A tyrosine on one of its helices is the landmark of this binding site on uL22, a large ribosomal subunit protein from the Microgenomates group. Around it lie more helical surface and a short stretch of strand, and the binder covering them is a nanobody. None of the designs here has been made or assayed, so every structure and every effect on binding is a computed prediction.

Target sequence: MQVKAEAKYLPISPRKVRLVADLIRGKSMGESLVLLENIPKKGAYFLKKLIYSASANAVNNLNLKEENLVVNQLLVDEGPRVKRMDKSHGARFNRGIIRKRTSHVKVILEERKNK

Starting nanobody: QVQLQESGGGLVQAGGSLRLSCAASGTIDDAISEGWYRQAPGKEREFVAAIDFFDNTNYADSVKGRFTISRDNAKNTVYLQMNSLKPEDTAVYYCAVTLGFSRRFRLYIYWGQGTQVTVSS

Co-folded model of the target and the binder:
């Protein structure tokens, strides 16, 4: 049985998210969360929240056991760029527009009947 | 500690509508989702609906298409719009916040006090 959750318009580039996603793809939910806890990056923060969201649905709605869940897939797609004014140089000069990349991420947890 | 305050329950005829509200006081840094559970007399508490940090929504099969969960972050309030109510929906409805603890890989649910919804035939 598979359970999914998605996060759209995350304020982080797909490349940065994929670096973190590659570390946890295929691991148990528990192993994934331990790894993510020790990574001080935006990608780890959002992926941790996303995995917990999928697991909450699995446990609360489908009555699955947390210990049986595996991160089966992490799909990272490019989202639209978001315009932002660069105010780090003060308001005294016209500032350029910074276009920030965004990401769409989908997690698919799978229940494994483990030994 | 967070406090959850439900409102909007009451008596309604079958086919009618109610809107439940759950206001949260304080901030919850570890919150994963916010939602609603219900408990009918003589039955176990069951999941109704939830909305997560990313606005994903999940519904119990018994309420899909009839109930809609939403959130107003400016008011720290979660709503449950209940349409096409049936006598089977009669229950105490509890607001709940689901927390995740990364160190323990455990989910915990904080509960409100509950609000009665009674649907007459």
């Amino acid at each position: 049985m598979q359970v999914k959750a998605e996060a759209k318009y995350l304020p982080i580039s797909p490349r940065k998210v994929r670096l973190v996603a590659d570390l946890i793809r295929g691991k148990s939910m528990g192993e994934s969360l331990v790894l993510l806890e020790n990574i001080p990056k935006k990608g780890a923060y959002f992926l941790k929240k996303l995995i917990y969201s999928a697991s909450a649905n699995a446990v609360n709605n489908l009555n699955l056991k947390e210990e049986n869940l595996v991160v089966n897939q992490l799909l990272v797609d490019e989202g639209p760029r978001v315009k932002r004014m660069d105010k780090s140089h003060g308001a005294r000069f016209n500032r350029g527009i910074i276009r920030k990349r965004t990401s769409h991420v989908k997690v698919i947890l799978e229940e494994r009947k483990n030994k | 500690q967070v406090q959850l305050q439900e409102s909007g329950g009451g008596l309604v005829q079958a086919g009618g509508s109610l809107r439940l509200s759950c206001a949260a006081s304080g901030t919850i840094d570890d919150a994963i989702s916010e939602g609603w559970y219900r408990q009918a007399p003589g039955k176990e508490r069951e999941f109704v609906a939830a909305i997560d940090f990313f606005d994903n929504t999940n519904y119990a099969d018994s309420v899909k298409g009839r109930f809609t969960i939403s959130r107003d972050n400016a008011k720290n309030t979660v709503y449950l719009q209940m349409n096409s109510l049936k006598p089977e929906d009669t229950a105490v409805y509890y607001c709940a916040v689901t927390l995740g603890f990364s160190r323990r890989f455990r989910l915990y649910i904080y509960w409100g006090q509950g609000t009665q919804v009674t649907v007459s035939s």

Numbering runs sequentially along each chain, with no antibody scheme. At the start, the nanobody's CDR1 meets target Lys49 and that tyrosine, Tyr52. CDR2 reaches between helix and strand, the framework rests on target Asn60 and Asn61, and CDR3 stretches from target Tyr52 toward Leu33 and Glu66. Each mutant is built on the current lead and compared with it, and its edits carry forward only if it takes over.

Is the F53R/R106T mutant a stronger binder? Prediction: no, it is far weaker. Both original residues only graze the target, CDR2's Phe53 at target Tyr45 and Phe46, and CDR3's Arg106 at target Glu66. Yet the mutant has no reliable modelled pose. An arginine may be unwelcome near the target's lysines, but the two edits can't be separated.

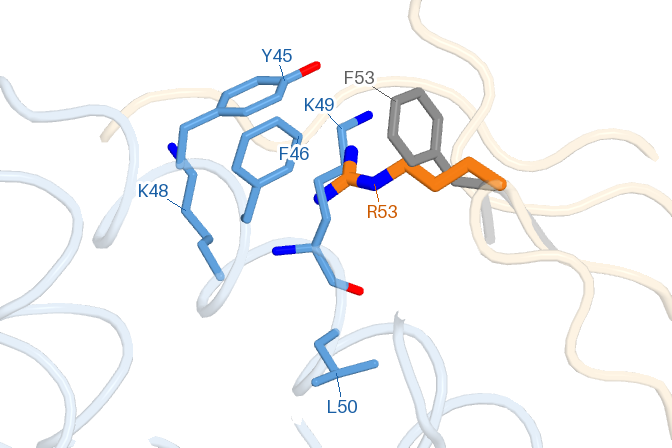
F53R laid onto the earlier design's pose near target Tyr45, Phe46 and Lys49, with the old side chain gray, the new one orange and target residues blue. Only one of the repeated predictions is pictured each time, with dashes for its possible hydrogen bonds; only those that persist from model to model count as bonds in the text.

True or false: I32F/N58L and the current lead bind about equally? Prediction: false, the mutant binds far worse. In the lead, Ile32 of CDR1 rests against target Tyr52 and Ser53, and Asn58 of CDR2 hydrogen bonds to target Asn57. Phenylalanine adds bulk, leucine cannot make that bond, and either might explain why no convincing pose emerges.

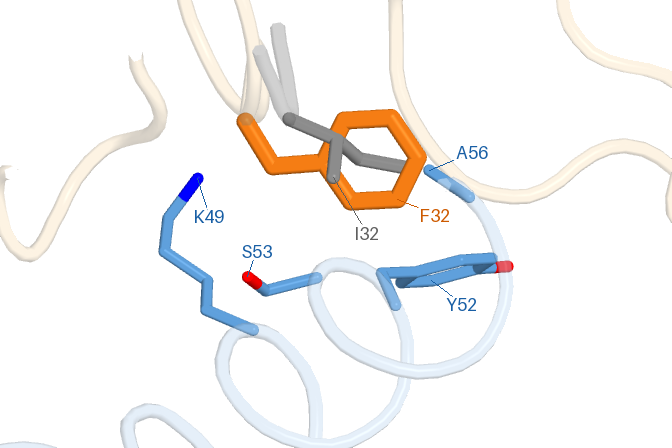
I32F beside target Lys49, Tyr52, Ser53 and Ala56.

Does binding get better or worse with T98S? Prediction: worse, most likely. CDR3's Thr98 only brushes target Ala56 and Asn60, while serine hydrogen bonds to Asn60. However, framework Tyr37 switches its bond from target Asn60 to Asn61, and the nanobody loses its bonds from Ala31 to target Lys49 and from Asn58 to target Asn57. The new bond seems to come at the price of an unsettled interface.

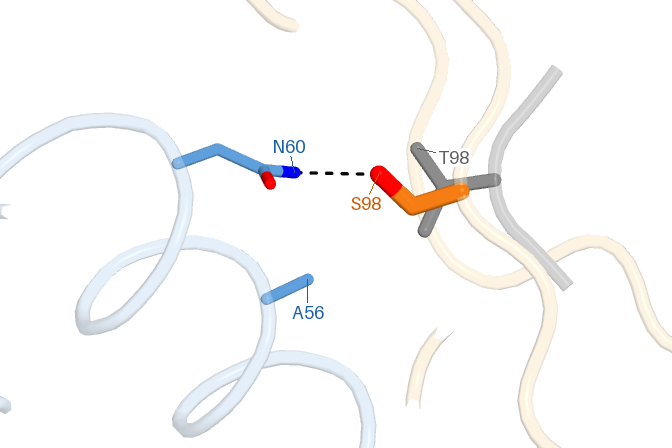
T98S with target Ala56 and Asn60.

Does I109N gain or lose affinity? Prediction: it gains, and becomes the current lead. This CDR3 position makes only glancing contact with target Asn60, before and after, but nearby Thr98 of the nanobody now hydrogen bonds to that asparagine. A polar neighbour may suit this polar patch better than isoleucine does.

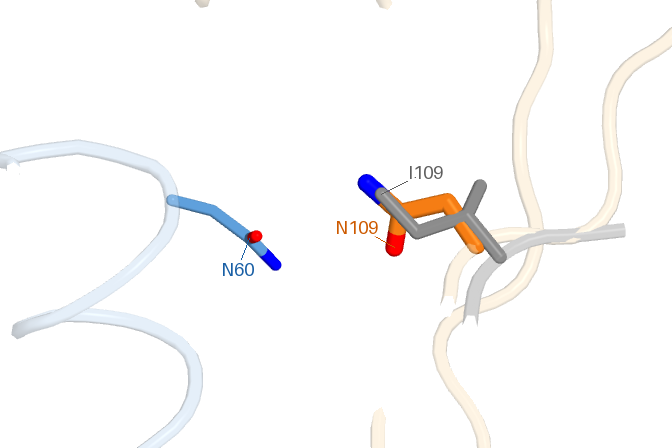
I109N next to target Asn60.

True or false: F54L makes the nanobody a weaker binder? Prediction: true, much weaker. CDR2's Phe54 nestles among target Ala7, Leu10, Phe46, Lys49 and Leu50, a largely hydrophobic pocket between strand and helix. Leucine reaches only Ala7. The nanobody's Phe105 also shifts, and its Ala31 loses the backbone bond to target Lys49. Being greasy is apparently not enough to fill this pocket.

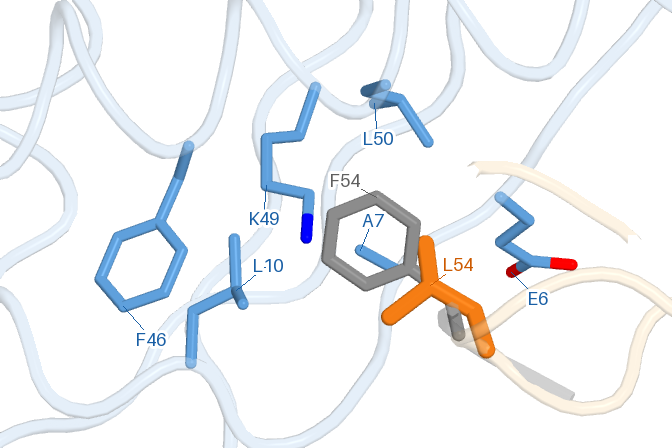
F54L among target Ala7, Leu10, Phe46, Lys49 and Leu50.

Does D30Q/F54A favour binding or disfavour it? Prediction: it disfavours it. CDR1's Asp30 skims target Lys49, and glutamine finds no steady partner. Ala54, like leucine, keeps only target Ala7 from the pocket. The nanobody's Phe53 now settles against target Leu50 and Ser53, which may be why the drop is less severe than with leucine.

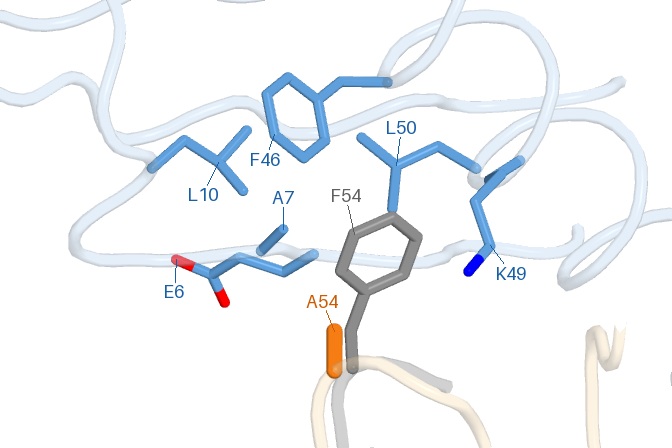
F54A with target Ala7, Leu10, Phe46 and Leu50.

Is D52T/F54V a stronger binder? Prediction: no, far weaker. In the lead, CDR2's Asp52 hydrogen bonds to target Ser53, right beside the pocket that Phe54 fills. With both replaced, no dependable pose is found. Losing the ring is a likely cause, though the threonine may contribute.

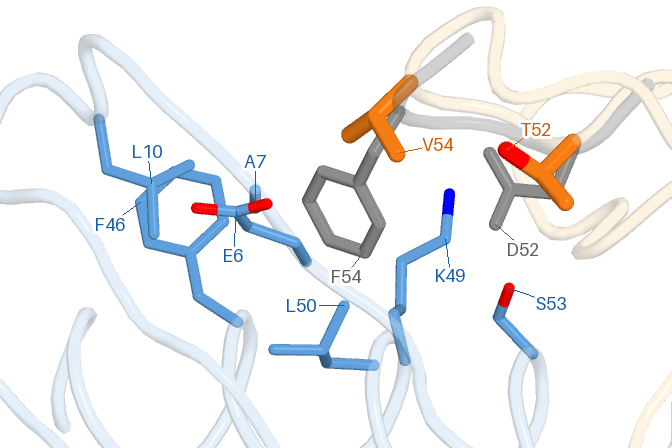
D52T/F54V near target Ala7, Phe46, Leu50 and Ser53.

True or false: F101L/N109G binds about as well as the current lead? Prediction: false, it binds worse. CDR3's Phe101 makes a backbone hydrogen bond to target Tyr52, and Asn109 sits lightly against target Asn60. Neither replacement holds a steady contact, and the nanobody's Thr98 loses its bond to Asn60. Leucine has the same backbone atoms as phenylalanine, so the loop has probably moved.

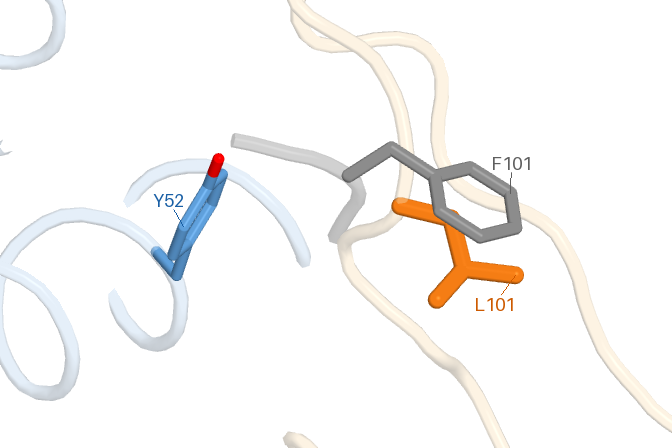
F101L beside target Tyr52.

Does the hold on the target tighten or loosen with S102P/F105P? Prediction: it most likely tightens, and this mutant becomes the current lead. In CDR3, Ser102 gives up a hydrogen bond to target Glu37 for a proline that grazes Tyr52. Phe105 trades its packing on target Leu33 and Val34 for a proline against Gly30. These contacts don't explain the gain. Prolines restrict the backbone, so one or both may hold the loop in a useful shape.

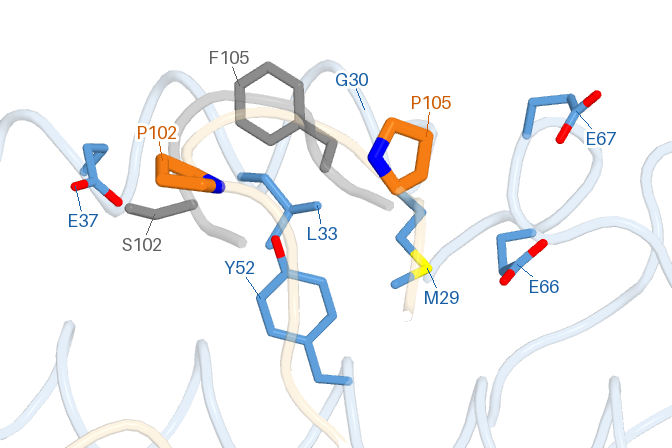
S102P/F105P with target Gly30, Leu33, Glu37 and Tyr52.

Is affinity gained or lost with D29W/G100S? Prediction: it is lost. By now CDR1 position 29 has no steady target contact, and tryptophan adds none. In CDR3, Ser100 presses on target Tyr52, which glycine hardly reached, but neighbouring Phe101 loses its backbone bond to that tyrosine. That may be a poor trade, although the tryptophan could also be responsible.

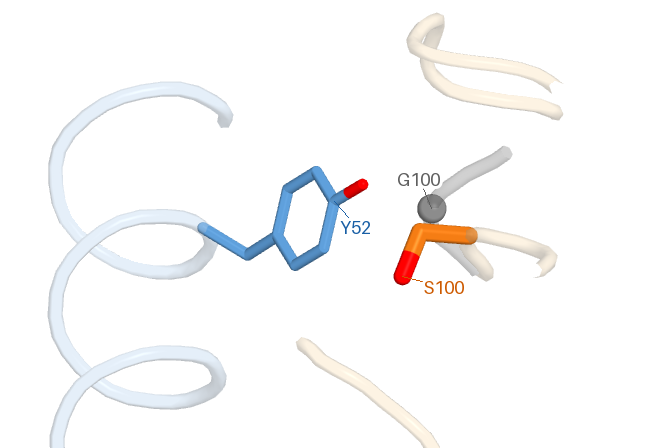
G100S next to target Tyr52.

True or false: N56E weakens binding? Prediction: true, and by a lot. CDR2's Asn56 lies against target Glu6 and hydrogen bonds to its backbone on the strand. Glutamate loses that bond and puts one negative charge close to another. The likely repulsion seems to disturb the loop, since the nanobody's Phe54 leaves target Phe46 and its Asn58 lets go of target Asn57.

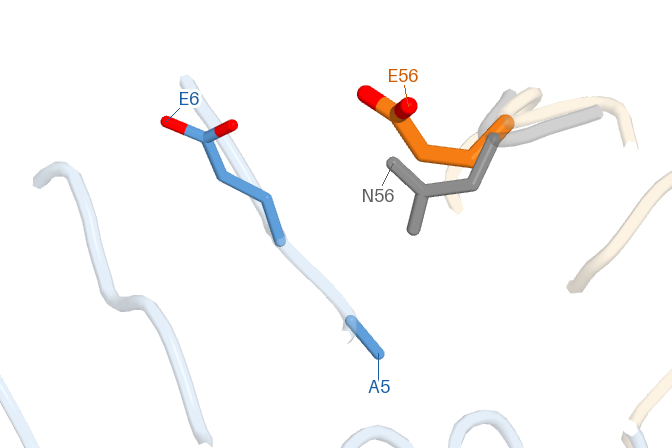
N56E with target Ala5 and Glu6.

Does I32E/G100S favour binding or disfavour it? Prediction: neither, it seems, so the lead stays. Ile32 lies against target Lys49, Tyr52 and Ser53, whereas Glu32 keeps Tyr52 and forms a salt bridge with Lys49. Ser100 again leans on Tyr52, and Phe101 again loses its bond. Other hydrogen bonds come and go, including a lost one from the nanobody's Asp52 to target Ser53. The salt bridge may offset those losses.

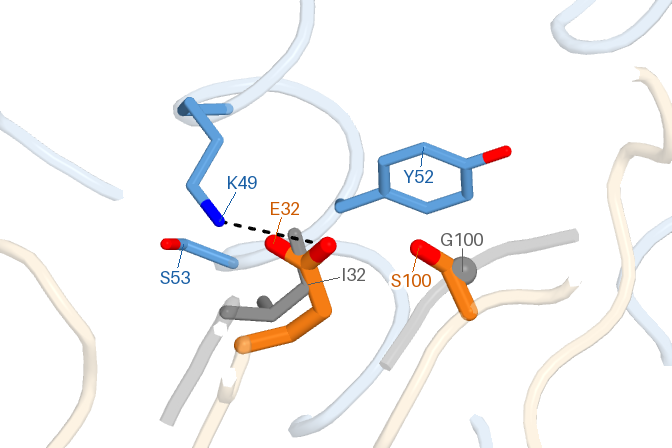
I32E/G100S with target Lys49, Tyr52 and Ser53.

Is T57I/R106Y a stronger binder? Prediction: yes, and it takes over as the current lead. CDR2 position 57 has no steady target contact either way. In CDR3, Arg106 only skims target Tyr52 and Glu66, but Tyr106 lies across Met29, Gly30, Leu33 and Glu66 and makes a backbone hydrogen bond to Glu66. The nanobody's Leu107 also reaches target Met29, and its Asn109 bonds to target Asn60. A ring covering this mostly nonpolar patch is the likelier source of the gain, though it isn't tried alone.

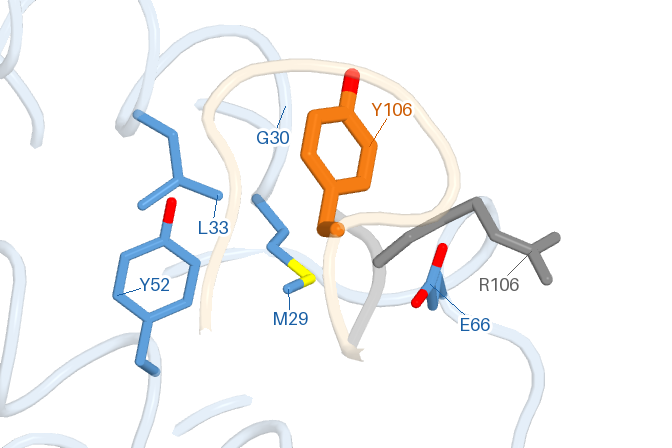
R106Y among target Met29, Gly30, Leu33 and Glu66.

True or false: N56Y and the current lead bind about equally? Prediction: false, the mutant is far worse. The lead's Asn56 tucks against target Ala5 and bonds to the backbone of Glu6. With tyrosine, the complex has no trustworthy pose. After the glutamate result, this suggests that the strand needs a compact, neutral hydrogen bonding partner.

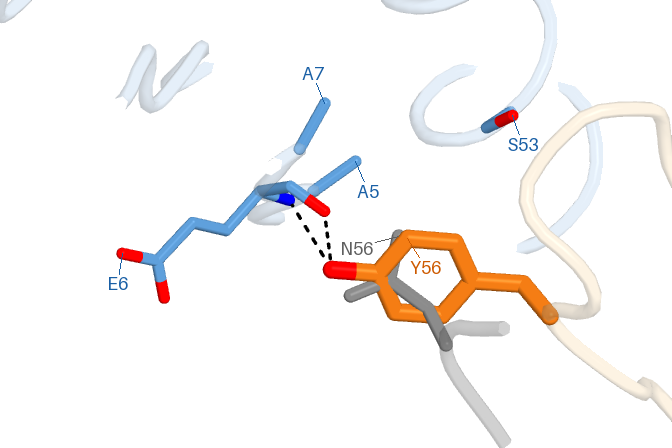
N56Y near target Ala5, Glu6, Ala7 and Ser53.

Does binding get better or worse with N56Y/N58D? Prediction: much worse, most likely. This changes both CDR2 asparagines, the one bonded to target Glu6 and the one bonded to target Asn57, and again no reliable pose appears. Tyrosine alone already does that, so we learn only that aspartate doesn't rescue it.

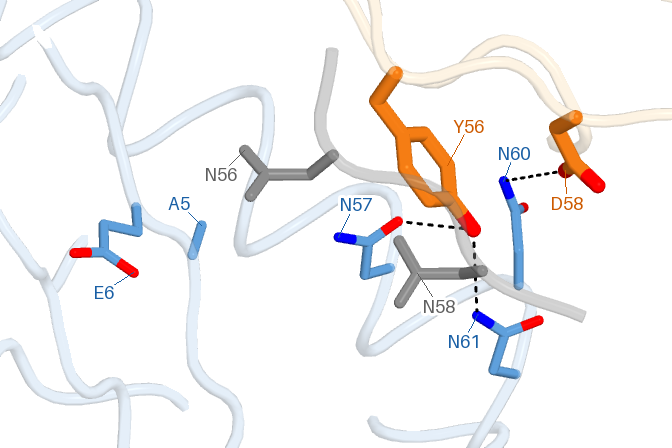
N56Y/N58D with target Ala5, Glu6, Asn57 and Asn61.

Does F54S/G100R gain or lose affinity? Prediction: it loses a great deal. Ser54 bonds to the backbone of target Glu6 but keeps only Ala7 of the pocket contacts. Arg100 rests on target Tyr52 and forms a salt bridge with Glu37, while also approaching the like charge of Lys48. The nanobody's Ala31, Thr98 and Phe101 all lose hydrogen bonds. The new polar contacts apparently cannot make up for these losses and a vacated pocket.

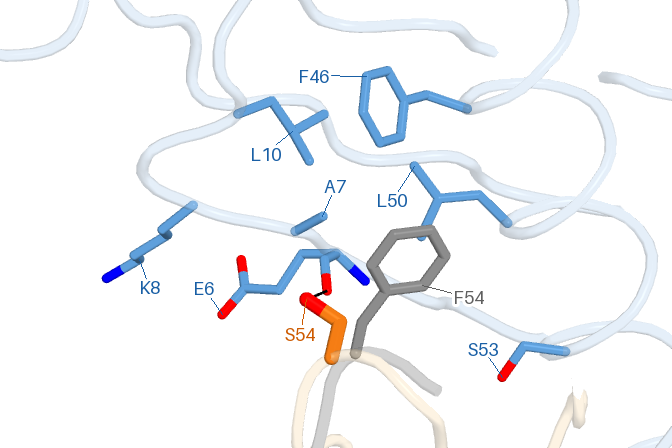
F54S with target Glu6, Ala7, Leu10, Phe46 and Leu50.

True or false: N109I makes the nanobody a weaker binder? Prediction: true. In the current lead, Asn109 hydrogen bonds directly to target Asn60, and restoring isoleucine leaves no steady contact there. A salt bridge from the nanobody's Arg104 to target Glu67 goes too. Asparagine is thus preferred in two different backgrounds, which supports a polar residue here.

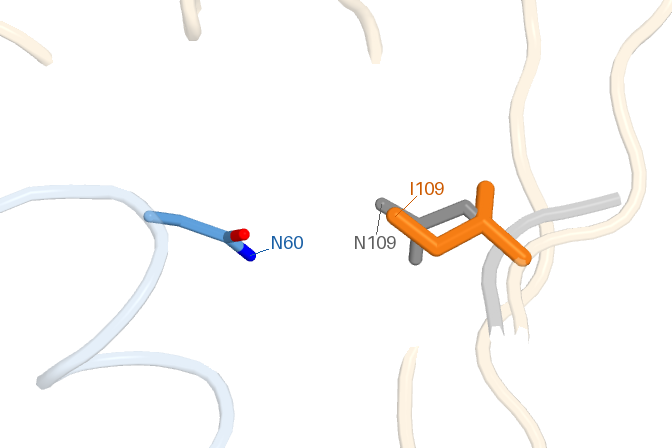
N109I beside target Asn60.

Does F53E/N58T favour binding or disfavour it? Prediction: it strongly disfavours it. Glu53 replaces phenylalanine's packing on target Lys49 with a salt bridge. Thr58 touches target Asn57 and Asn61 but lacks the hydrogen bond to Asn57. Over in CDR3, Arg104 and Leu107 lose contacts with target Glu67, Met29 and Glu66. Either edit could be the cause, and the salt bridge does not compensate.

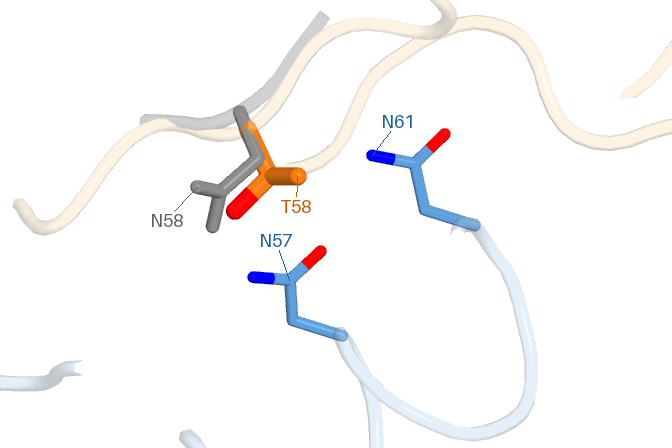
N58T with target Asn57 and Asn61.

The best design overall is the lead carrying T57I/S102P/F105P/R106Y/I109N. It is predicted to bind far better than the starting nanobody, with a confidently modelled interface.

Final nanobody: QVQLQESGGGLVQAGGSLRLSCAASGTIDDAISEGWYRQAPGKEREFVAAIDFFDNINYADSVKGRFTISRDNAKNTVYLQMNSLKPEDTAVYYCAVTLGFPRRPYLYNYWGQGTQVTVSS

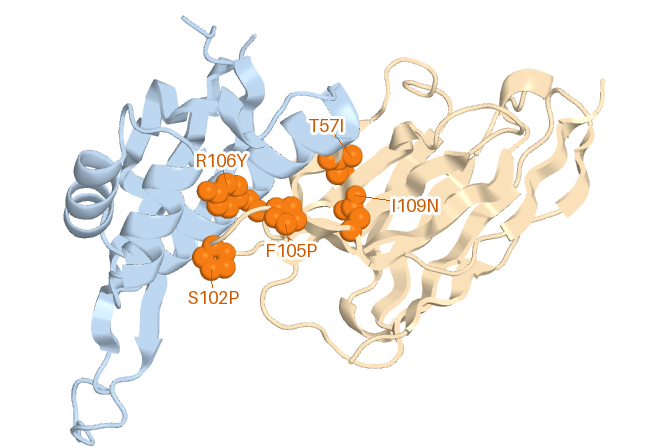
The whole final complex, with the target pale blue, the nanobody pale orange and the side chains that differ from the start as orange spheres.

So what does this target want? The predictions favour keeping CDR2's contact residues. Phe54 fills the pocket lined by target Ala7, Leu10, Phe46, Lys49 and Leu50, and every mutant with something smaller there fares worse. Asn56 suits the strand backbone at target Glu6, where a negative charge or a bulky ring is best avoided. The nanobody's Asp52, Phe53 and Asn58 also look worth keeping, though they are only changed alongside other edits.

Along the helices, the predictions favour polar partners for target Asn60, supplied by the nanobody's Tyr37, Thr98 and Asn109. They favour nonpolar cover around target Met29, supplied by Tyr106 and Leu107, in a CDR3 with prolines at 102 and 105. Target Tyr52 takes packing from the nanobody's Ile32 and a backbone bond from Phe101, a bond lost in every mutant that replaces Gly100. Finally, avoid trading existing packing and hydrogen bonds for a salt bridge, since none of the mutants that do so is predicted to beat its lead.